A site made largely of β-strands poses a mixed chemical problem: backbone groups need hydrogen-bond partners, while greasy side chains lie close to charged ones. The target here was such a site on the U6 snRNA-associated Sm-like protein LSm3, and the binder was a nanobody.

Target sequence: MGDKSNGNQERGQIAQPLDLVRLSLDERIYVKMRGDRELRGVLHAYDQHMNMILGEVEEIATIVDLDSPNPDQVQKVSRNIDMMYVRGDGVILVSPPMKA

Starting nanobody: EVQLQASGGGFVQPGGSLRLSCAASGYLSPDYAVGWFRQAPGKEREFVSAIVRDDDDITYYADSVKGRFTISRDNSKNTVYLQMNSLRAEDTATYYCAPIGESGFSGYSGSYNYWGQGTQVTVSS

The two are predicted to dock like this:
């Protein structure tokens, strides 16, 4: 049994994934999803399960036709979404986008 | 496809309260998710609160409104409410509500038709 007197605000805030998410509030972030899907959007809200509310979202999905005789044929499909709820159980990676 | 209409704005003194309503026109699933946003003159649109149905209602708040605003829904009326207490001058804005898509189920794009006309909230002494 672990001693869990306060699990969310303990030390190491930057070293944990939720610390990076917290620091990215109201910033445009990148989210890699399971199933070859990528999101870029403004982080409006999140919770401890990495469920997130994103705004101004660009979603990019990678599609591969497994029956194609040309296995290098990969297609990326994008769409724009005003607001999206992202379930944390589908999130692989969250990072801030590189600013240029 | 759904359009949401915000209402219930008005003039109020600092420290006062207002309740905004977000009602849907047309067909709406009882499990739809709704977000509240606001925009003051000369400022960018700002997230305020959201309610998402995932078995139970899950609520989210911007830090600037936590502890003062409460989002809720009435499934019998297809209406989401934003109860605003302890209002401050910086809460003065036009308030909008909009549907929230879930990853893989969203059909919404960047269109003002999803935002509606909004409702004006003015907090002044």
């Amino acid at each position: 049994m672990g001693d869990k007197s306060n699990g969310n605000q303990e030390r190491g805030q930057i070293a944990q994934p939720l610390d990076l998410v917290r620091l990215s509030l109201d910033e445009r972030i990148y989210v890699k999803m399971r199933g070859d899907r990528e999101l870029r959007g403004v982080l409006h809200a999140y919770d401890q399960h990495m469920n997130m509310i994103l705004g101004e979202v660009e979603e990019i999905a990678t599609i591969v036709d497994l029956d194609s005789p040309n296995p290098d044929q990969v297609q990326k499909v994008s769409r724009n979404i005003d607001m999206m709820y992202v379930r944390g159980d589908g999130v692989i990676l969250v990072s801030p986008p590189m600013k240029a | 496809e759904v359009q949401l209409q915000a209402s219930g704005g008005g003039f109020v003194q600092p420290g006062g309260s207002l309740r905004l309503s977000c009602a849907a026109s047309g067909y709406l699933s009882p499990d739809y998710a709704v977000g509240w946003f606001r925009q003051a003159p000369g400022k960018e649109r700002e997230f305020v609160s959201a309610i998402v149905r995932d078995d139970d209602d899950i609520t989210y708040y911007a830090d600037s409104v936590k502890g003062r605003f409460t989002i809720s829904r009435d499934n019998s009326k297809n209406t989401v409410y934003l109860q605003m207490n302890s209002l401050r001058a910086e809460d003065t804005a036009t308030y909008y509500c909009a549907p929230i898509g879930e990853s893989g189920f969203s059909g919404y794009s960047g269109s003002y038709n999803y935002w509606g006309q909004g409702t004006q909230v003015t907090v002044s002494s």

All structures were predicted, and every binding outcome was computed from their interfaces rather than measured. Numbering runs sequentially along each chain, and residues belong to the nanobody unless marked as the target's. Each design was made from and compared with the parent, the best design up to that point.

At the start, framework residues F37, F47 and Y60 and CDR2 residues A50 and V52 covered a surface that included target A45, I53, M83 and Y85. CDR3 paired its backbone with that of target M83 and Y85.

After S103A+F105S in CDR3, the predicted affinity was higher. A103 gave up the serine's contact with target M84, but kept the backbone hydrogen bond to target Y85 and added one to target R87. F105 had lacked a steady partner, whereas S105 bonded to target D89 through both backbone and side chain. A hydroxyl plausibly suited that carboxylate, though the pose shifted and neither change was tested alone. This design became the parent.

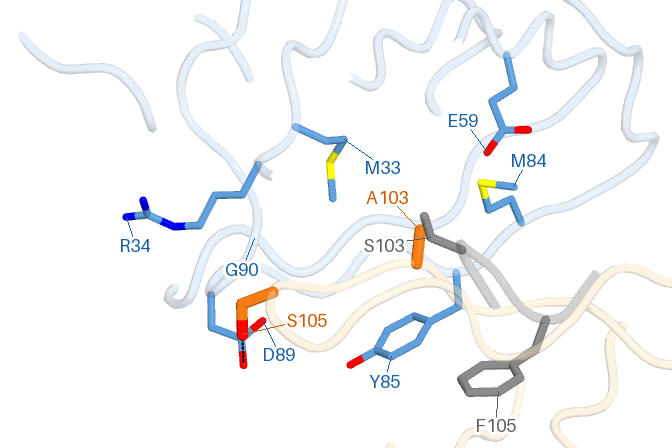
S103A+F105S near target M84, Y85 and D89, with old side chains in gray, new ones in orange and target residues in blue. Dashes in these pictures mark polar contacts in a single prediction; a bond that most other predictions lack is treated as absent in the text.

Variant V52W+I58Y, in CDR2, showed a computed loss in affinity. W52 reached target R87 as well as the valine's partner, target Y85, while Y58, like the isoleucine, only grazed the surface. The pose moved, perhaps to accommodate the larger rings, and the pair was dropped.

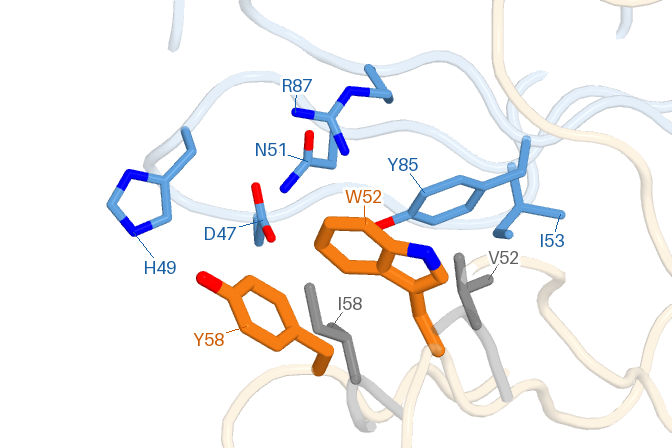
V52W+I58Y beside target D47, Y85 and R87.

Our model estimated that E102M in CDR3 left binding about the same. Methionine still lay against target Y85 but lost the glutamate's salt bridge to target R87. That bridge may have been worth little, or a new hydrogen bond from D54 to target Y85 may have compensated. E102 stayed.

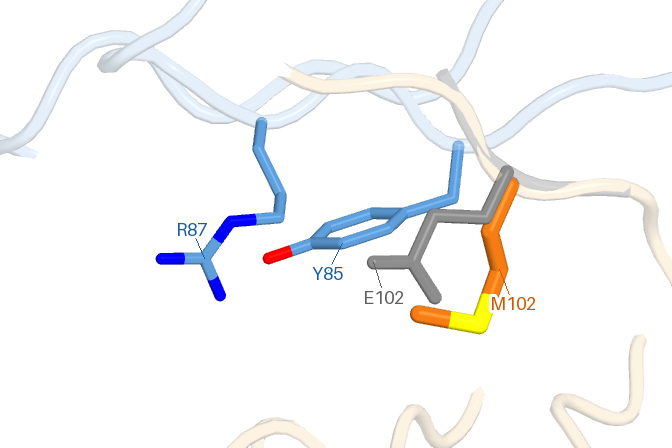
E102M with target Y85 and R87.

When G101P was introduced into CDR3, the prediction was tighter binding. Proline preserved the backbone bond to target Y85 and set its ring against target I81, a nonpolar contact that glycine had not made. It may also have stiffened the loop in a useful shape. Elsewhere, Y60 gained a hydrogen bond to target Y85, and N113 one to the backbone of target M83. The change was carried forward.

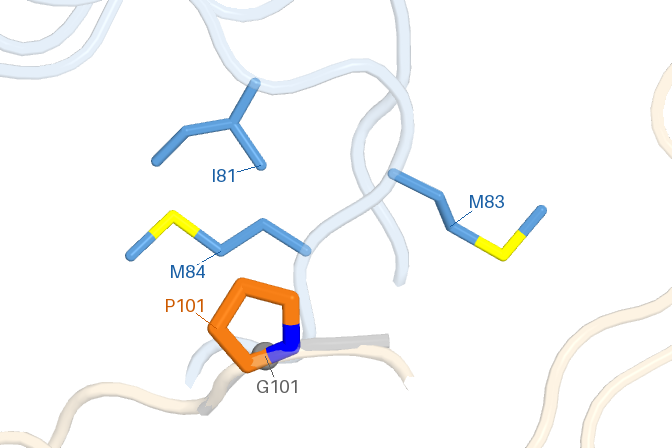
G101P with target I81, M83 and M84.

After D54S+S105E, the modelled affinity was about the same. In CDR2, S54 lost the aspartate's salt bridge to target R87. In CDR3, E105 put a like charge near target D89 yet kept its backbone bond to that residue, suggesting that side-chain charge mattered little here. The parent was retained.

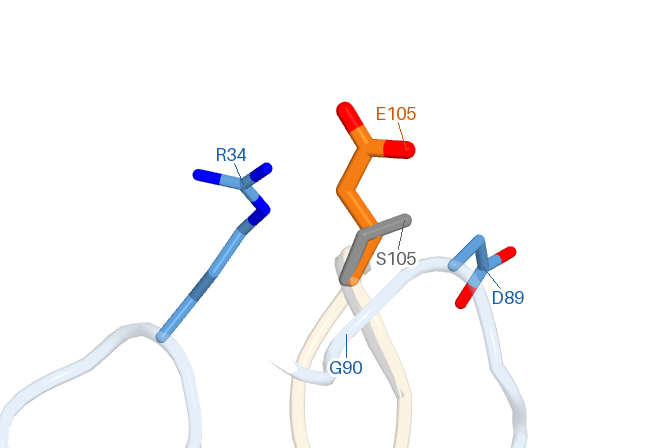
S105E near target R34, D89 and G90.

Variant P101W+N113L, in CDR3, came out with a predicted loss in affinity. W101 kept the backbone bond to target Y85 but lost the proline's contact with target I81. Leucine, having no side-chain amide, could not replace the hydrogen bonds from N113 to the backbone of target D82 and M83. Either loss could have been responsible, and neither change was kept.

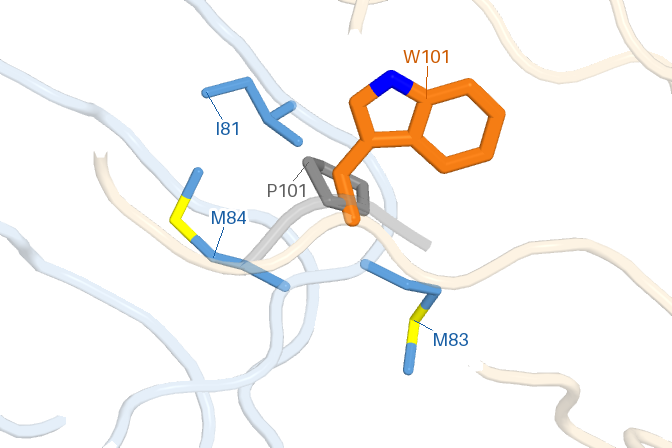
P101W with target I81, M83 and M84.

Our model estimated that A103K+Y108L in CDR3 diminished binding. K103 formed a salt bridge with target E59 but lost the backbone bond to target R87. Y108 had rested against target R37 and M84 and hydrogen-bonded to target E59 and R79, whereas leucine hardly reached the target. The pose shifted, and the new bridge apparently did not cover the losses. The parent stood.

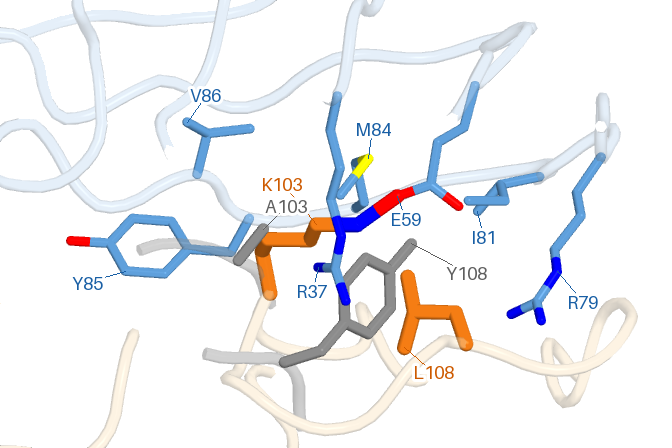
A103K+Y108L among target R37, E59, R79 and M84.

With A50Y in CDR2 and A103E in CDR3 introduced together, predicted binding was far looser. In the parent, A50 had touched target I53, and A103 had paired with the backbone of target Y85 and R87. The variant could not be placed reliably, so no contacts explained the result. Crowding by the tyrosine or repulsion between the glutamate and target E59 remained conjectures. Both were discarded.

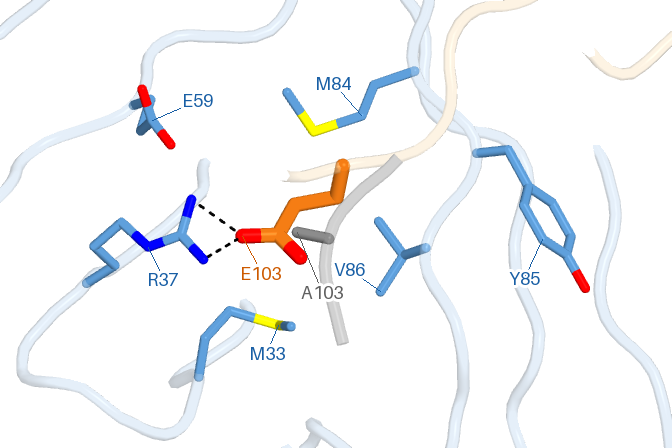
A103E with target M33, R37, E59 and M84.

After G104D+N113W in CDR3, the computed affinity was lower. D104 gained a backbone hydrogen bond to target R37, where glycine had only skimmed the surface. W113, however, lost the asparagine's bonds to target D82 and M83, and P101 slipped off target I81. Both replacements of N113 had thus accompanied a decline, hinting that its amide was useful in this parent, although neither was isolated. The pair was set aside.

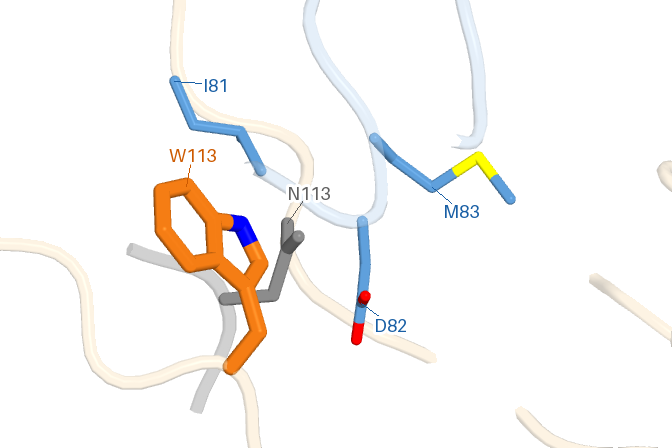
N113W beside target I81, D82 and M83.

Variant A50V+A103Q showed essentially no change in predicted affinity. Valine met target I53 as alanine had. Q103 kept both backbone bonds, touched target M33 and M84 and hydrogen-bonded to target E59, while Y108 lost its packing against that glutamate. Gains and losses may have cancelled, and both alanines stayed.

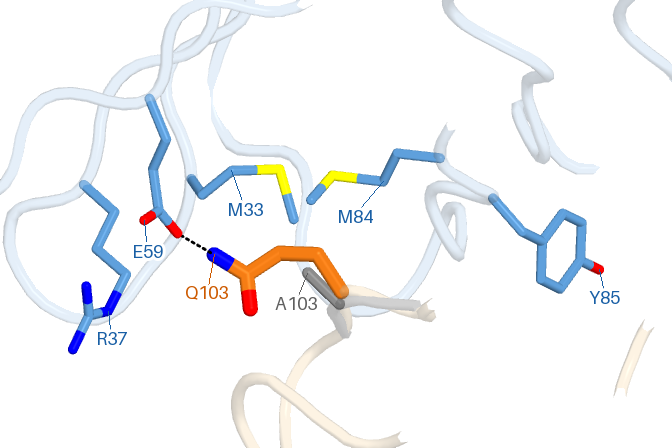
A103Q among target M33, E59 and M84.

Our model estimated that E102Y+S105K in CDR3 did not appreciably change binding. Tyrosine lay against target Y85 as glutamate had. Lysine lost the serine's side-chain bond to target D89 but kept the backbone one. Position 105 had now tolerated either charge, consistent with a contact made mainly through the backbone. The parent remained.

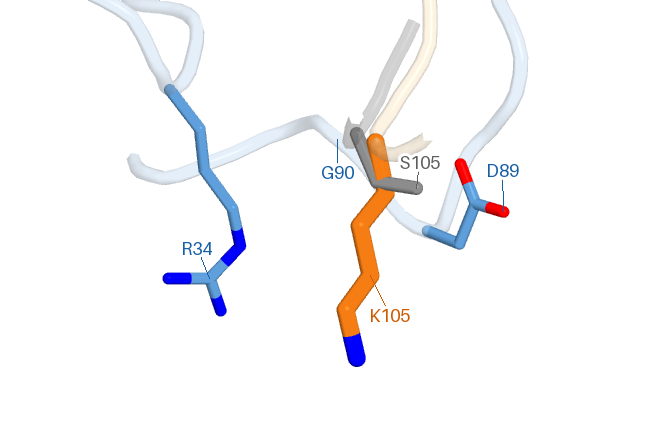
S105K near target R34, D89 and G90.

When G104P+G110R was introduced into CDR3, the modelled binding was tighter. Unlike the glycine, P104 settled against target R37 and made a backbone hydrogen bond to it. R110 merely brushed target I81, as G110 had brushed target R79. The pose shifted, bringing A98 onto target M83 and I100 onto target I53 and M84, while framework R45 lost its salt bridge to target D82. The contacts pointed toward the proline, but its share could not be separated. This design became the parent.

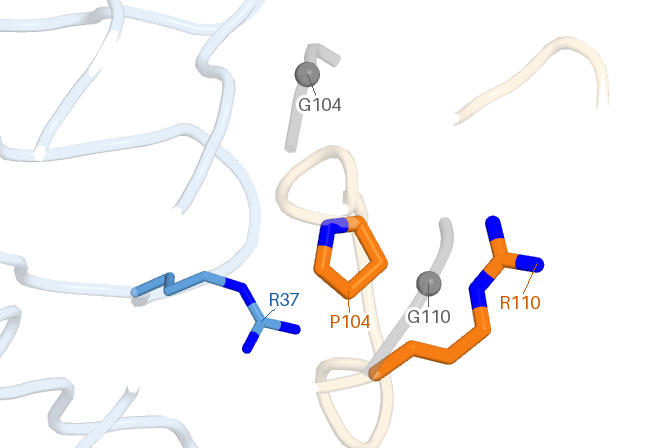
G104P+G110R with target R37, the old binder laid onto the new pose.

After I100M+S111Y in CDR3, the predicted affinity was lower. I100 had spanned target I53, M83, M84 and Y85, but in the shifted pose methionine held only target I53 and M83. Y111 found no steady partner where serine had been marginal. The branched isoleucine probably fitted this hydrophobic patch better than a flexible chain, and the parent was kept.

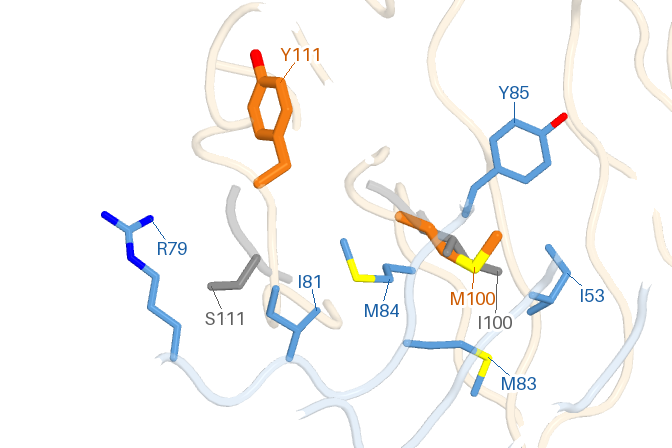
I100M+S111Y with target I53, M83, M84 and Y85.

Variant A50G, in CDR2, gave about the same computed affinity. Removing the methyl group left only a glancing contact with target I53, so that packing seemed to contribute little. A50 was retained.

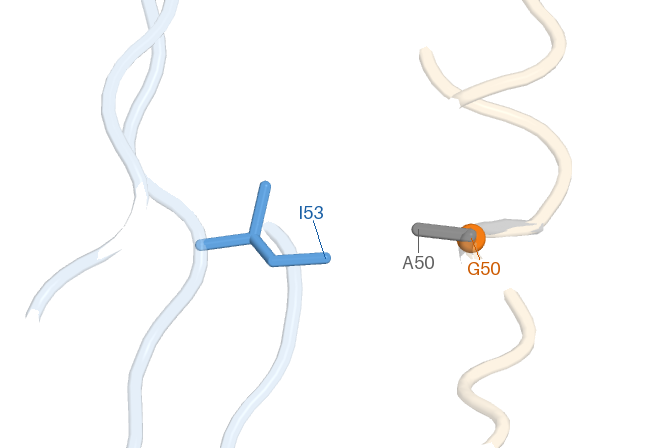
A50G beside target I53.

Our model estimated that P101I+A103W in CDR3 greatly diminished binding. Both positions kept their backbone bonds to target Y85. I101 added contacts with target I81 and M83, and W103 reached beyond the alanine's partners to target R34, R37 and V86. Yet the pose moved, taking A98 off target M83, I100 off target I53 and E102 off target R87. The extra bulk may have displaced the loop, though the contacts did not fully explain so large a drop. Neither change was kept.

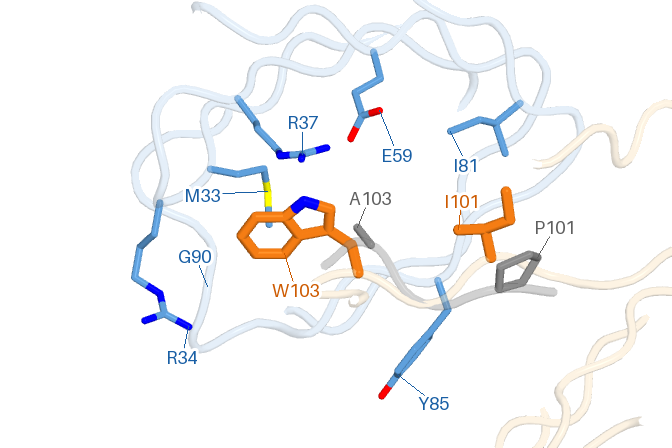
P101I+A103W among target M33, R34, R37 and I81.

With S106F+R110W introduced into CDR3, the prediction was looser binding. F106 stayed at the fringe of target R37, like the serine, while W110 made fuller contact with target I81 than arginine had. Meanwhile A98 left target M83, I100 left target I53 and P104 lost its bond to target R37. Peripheral packing seemed to come at the expense of central contacts, and the parent stood.

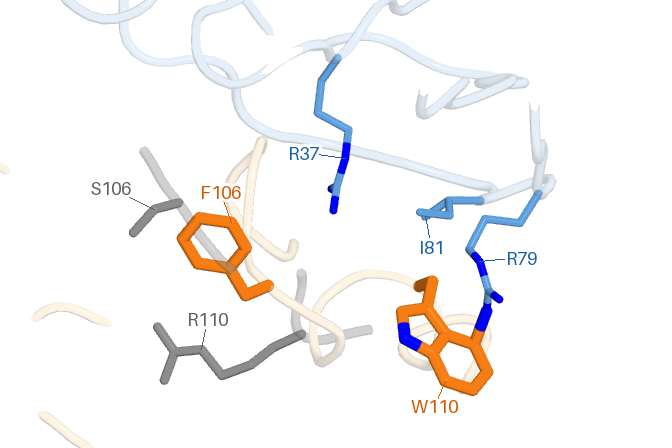
S106F+R110W with target R37, R79 and I81, the old binder laid onto the new pose.

The best design overall carried G101P+S103A+G104P+F105S+G110R. It was predicted to bind far better than the start, with a confidently modelled interface.

Final nanobody: EVQLQASGGGFVQPGGSLRLSCAASGYLSPDYAVGWFRQAPGKEREFVSAIVRDDDDITYYADSVKGRFTISRDNSKNTVYLQMNSLRAEDTATYYCAPIPEAPSSGYSRSYNYWGQGTQVTVSS

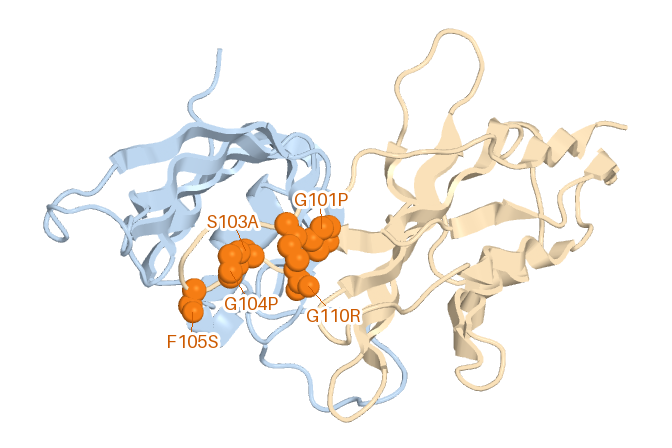
The whole final complex, with the target in pale blue, the binder in pale orange and side chains that differ from the start as orange spheres.

Overall, the predictions favored a CDR3 that paired with the backbone of target Y85 through positions 101 and 103, with branched, hydrophobic I100 covering target I53, M83, M84 and Y85. Proline at 101 was the only gain traced to a single change. The preferred loop also had a small residue at 103, proline at 104 against target R37, tyrosine at 108, and polar S109 bonded to target R37, E59 and R79. Framework aromatics F37, F47, Y60 and W115 completed the interface but were never varied.

Positions 102 and 105 accepted varied chemistry, position 50 accepted small residues, and salt bridges to target R87 appeared dispensable. The predictions disfavored designs that brought large aromatics to 50, 52, 101, 103 or 110, put a charge at 103, or replaced I100, Y108 or N113, although each of those warnings came from paired changes.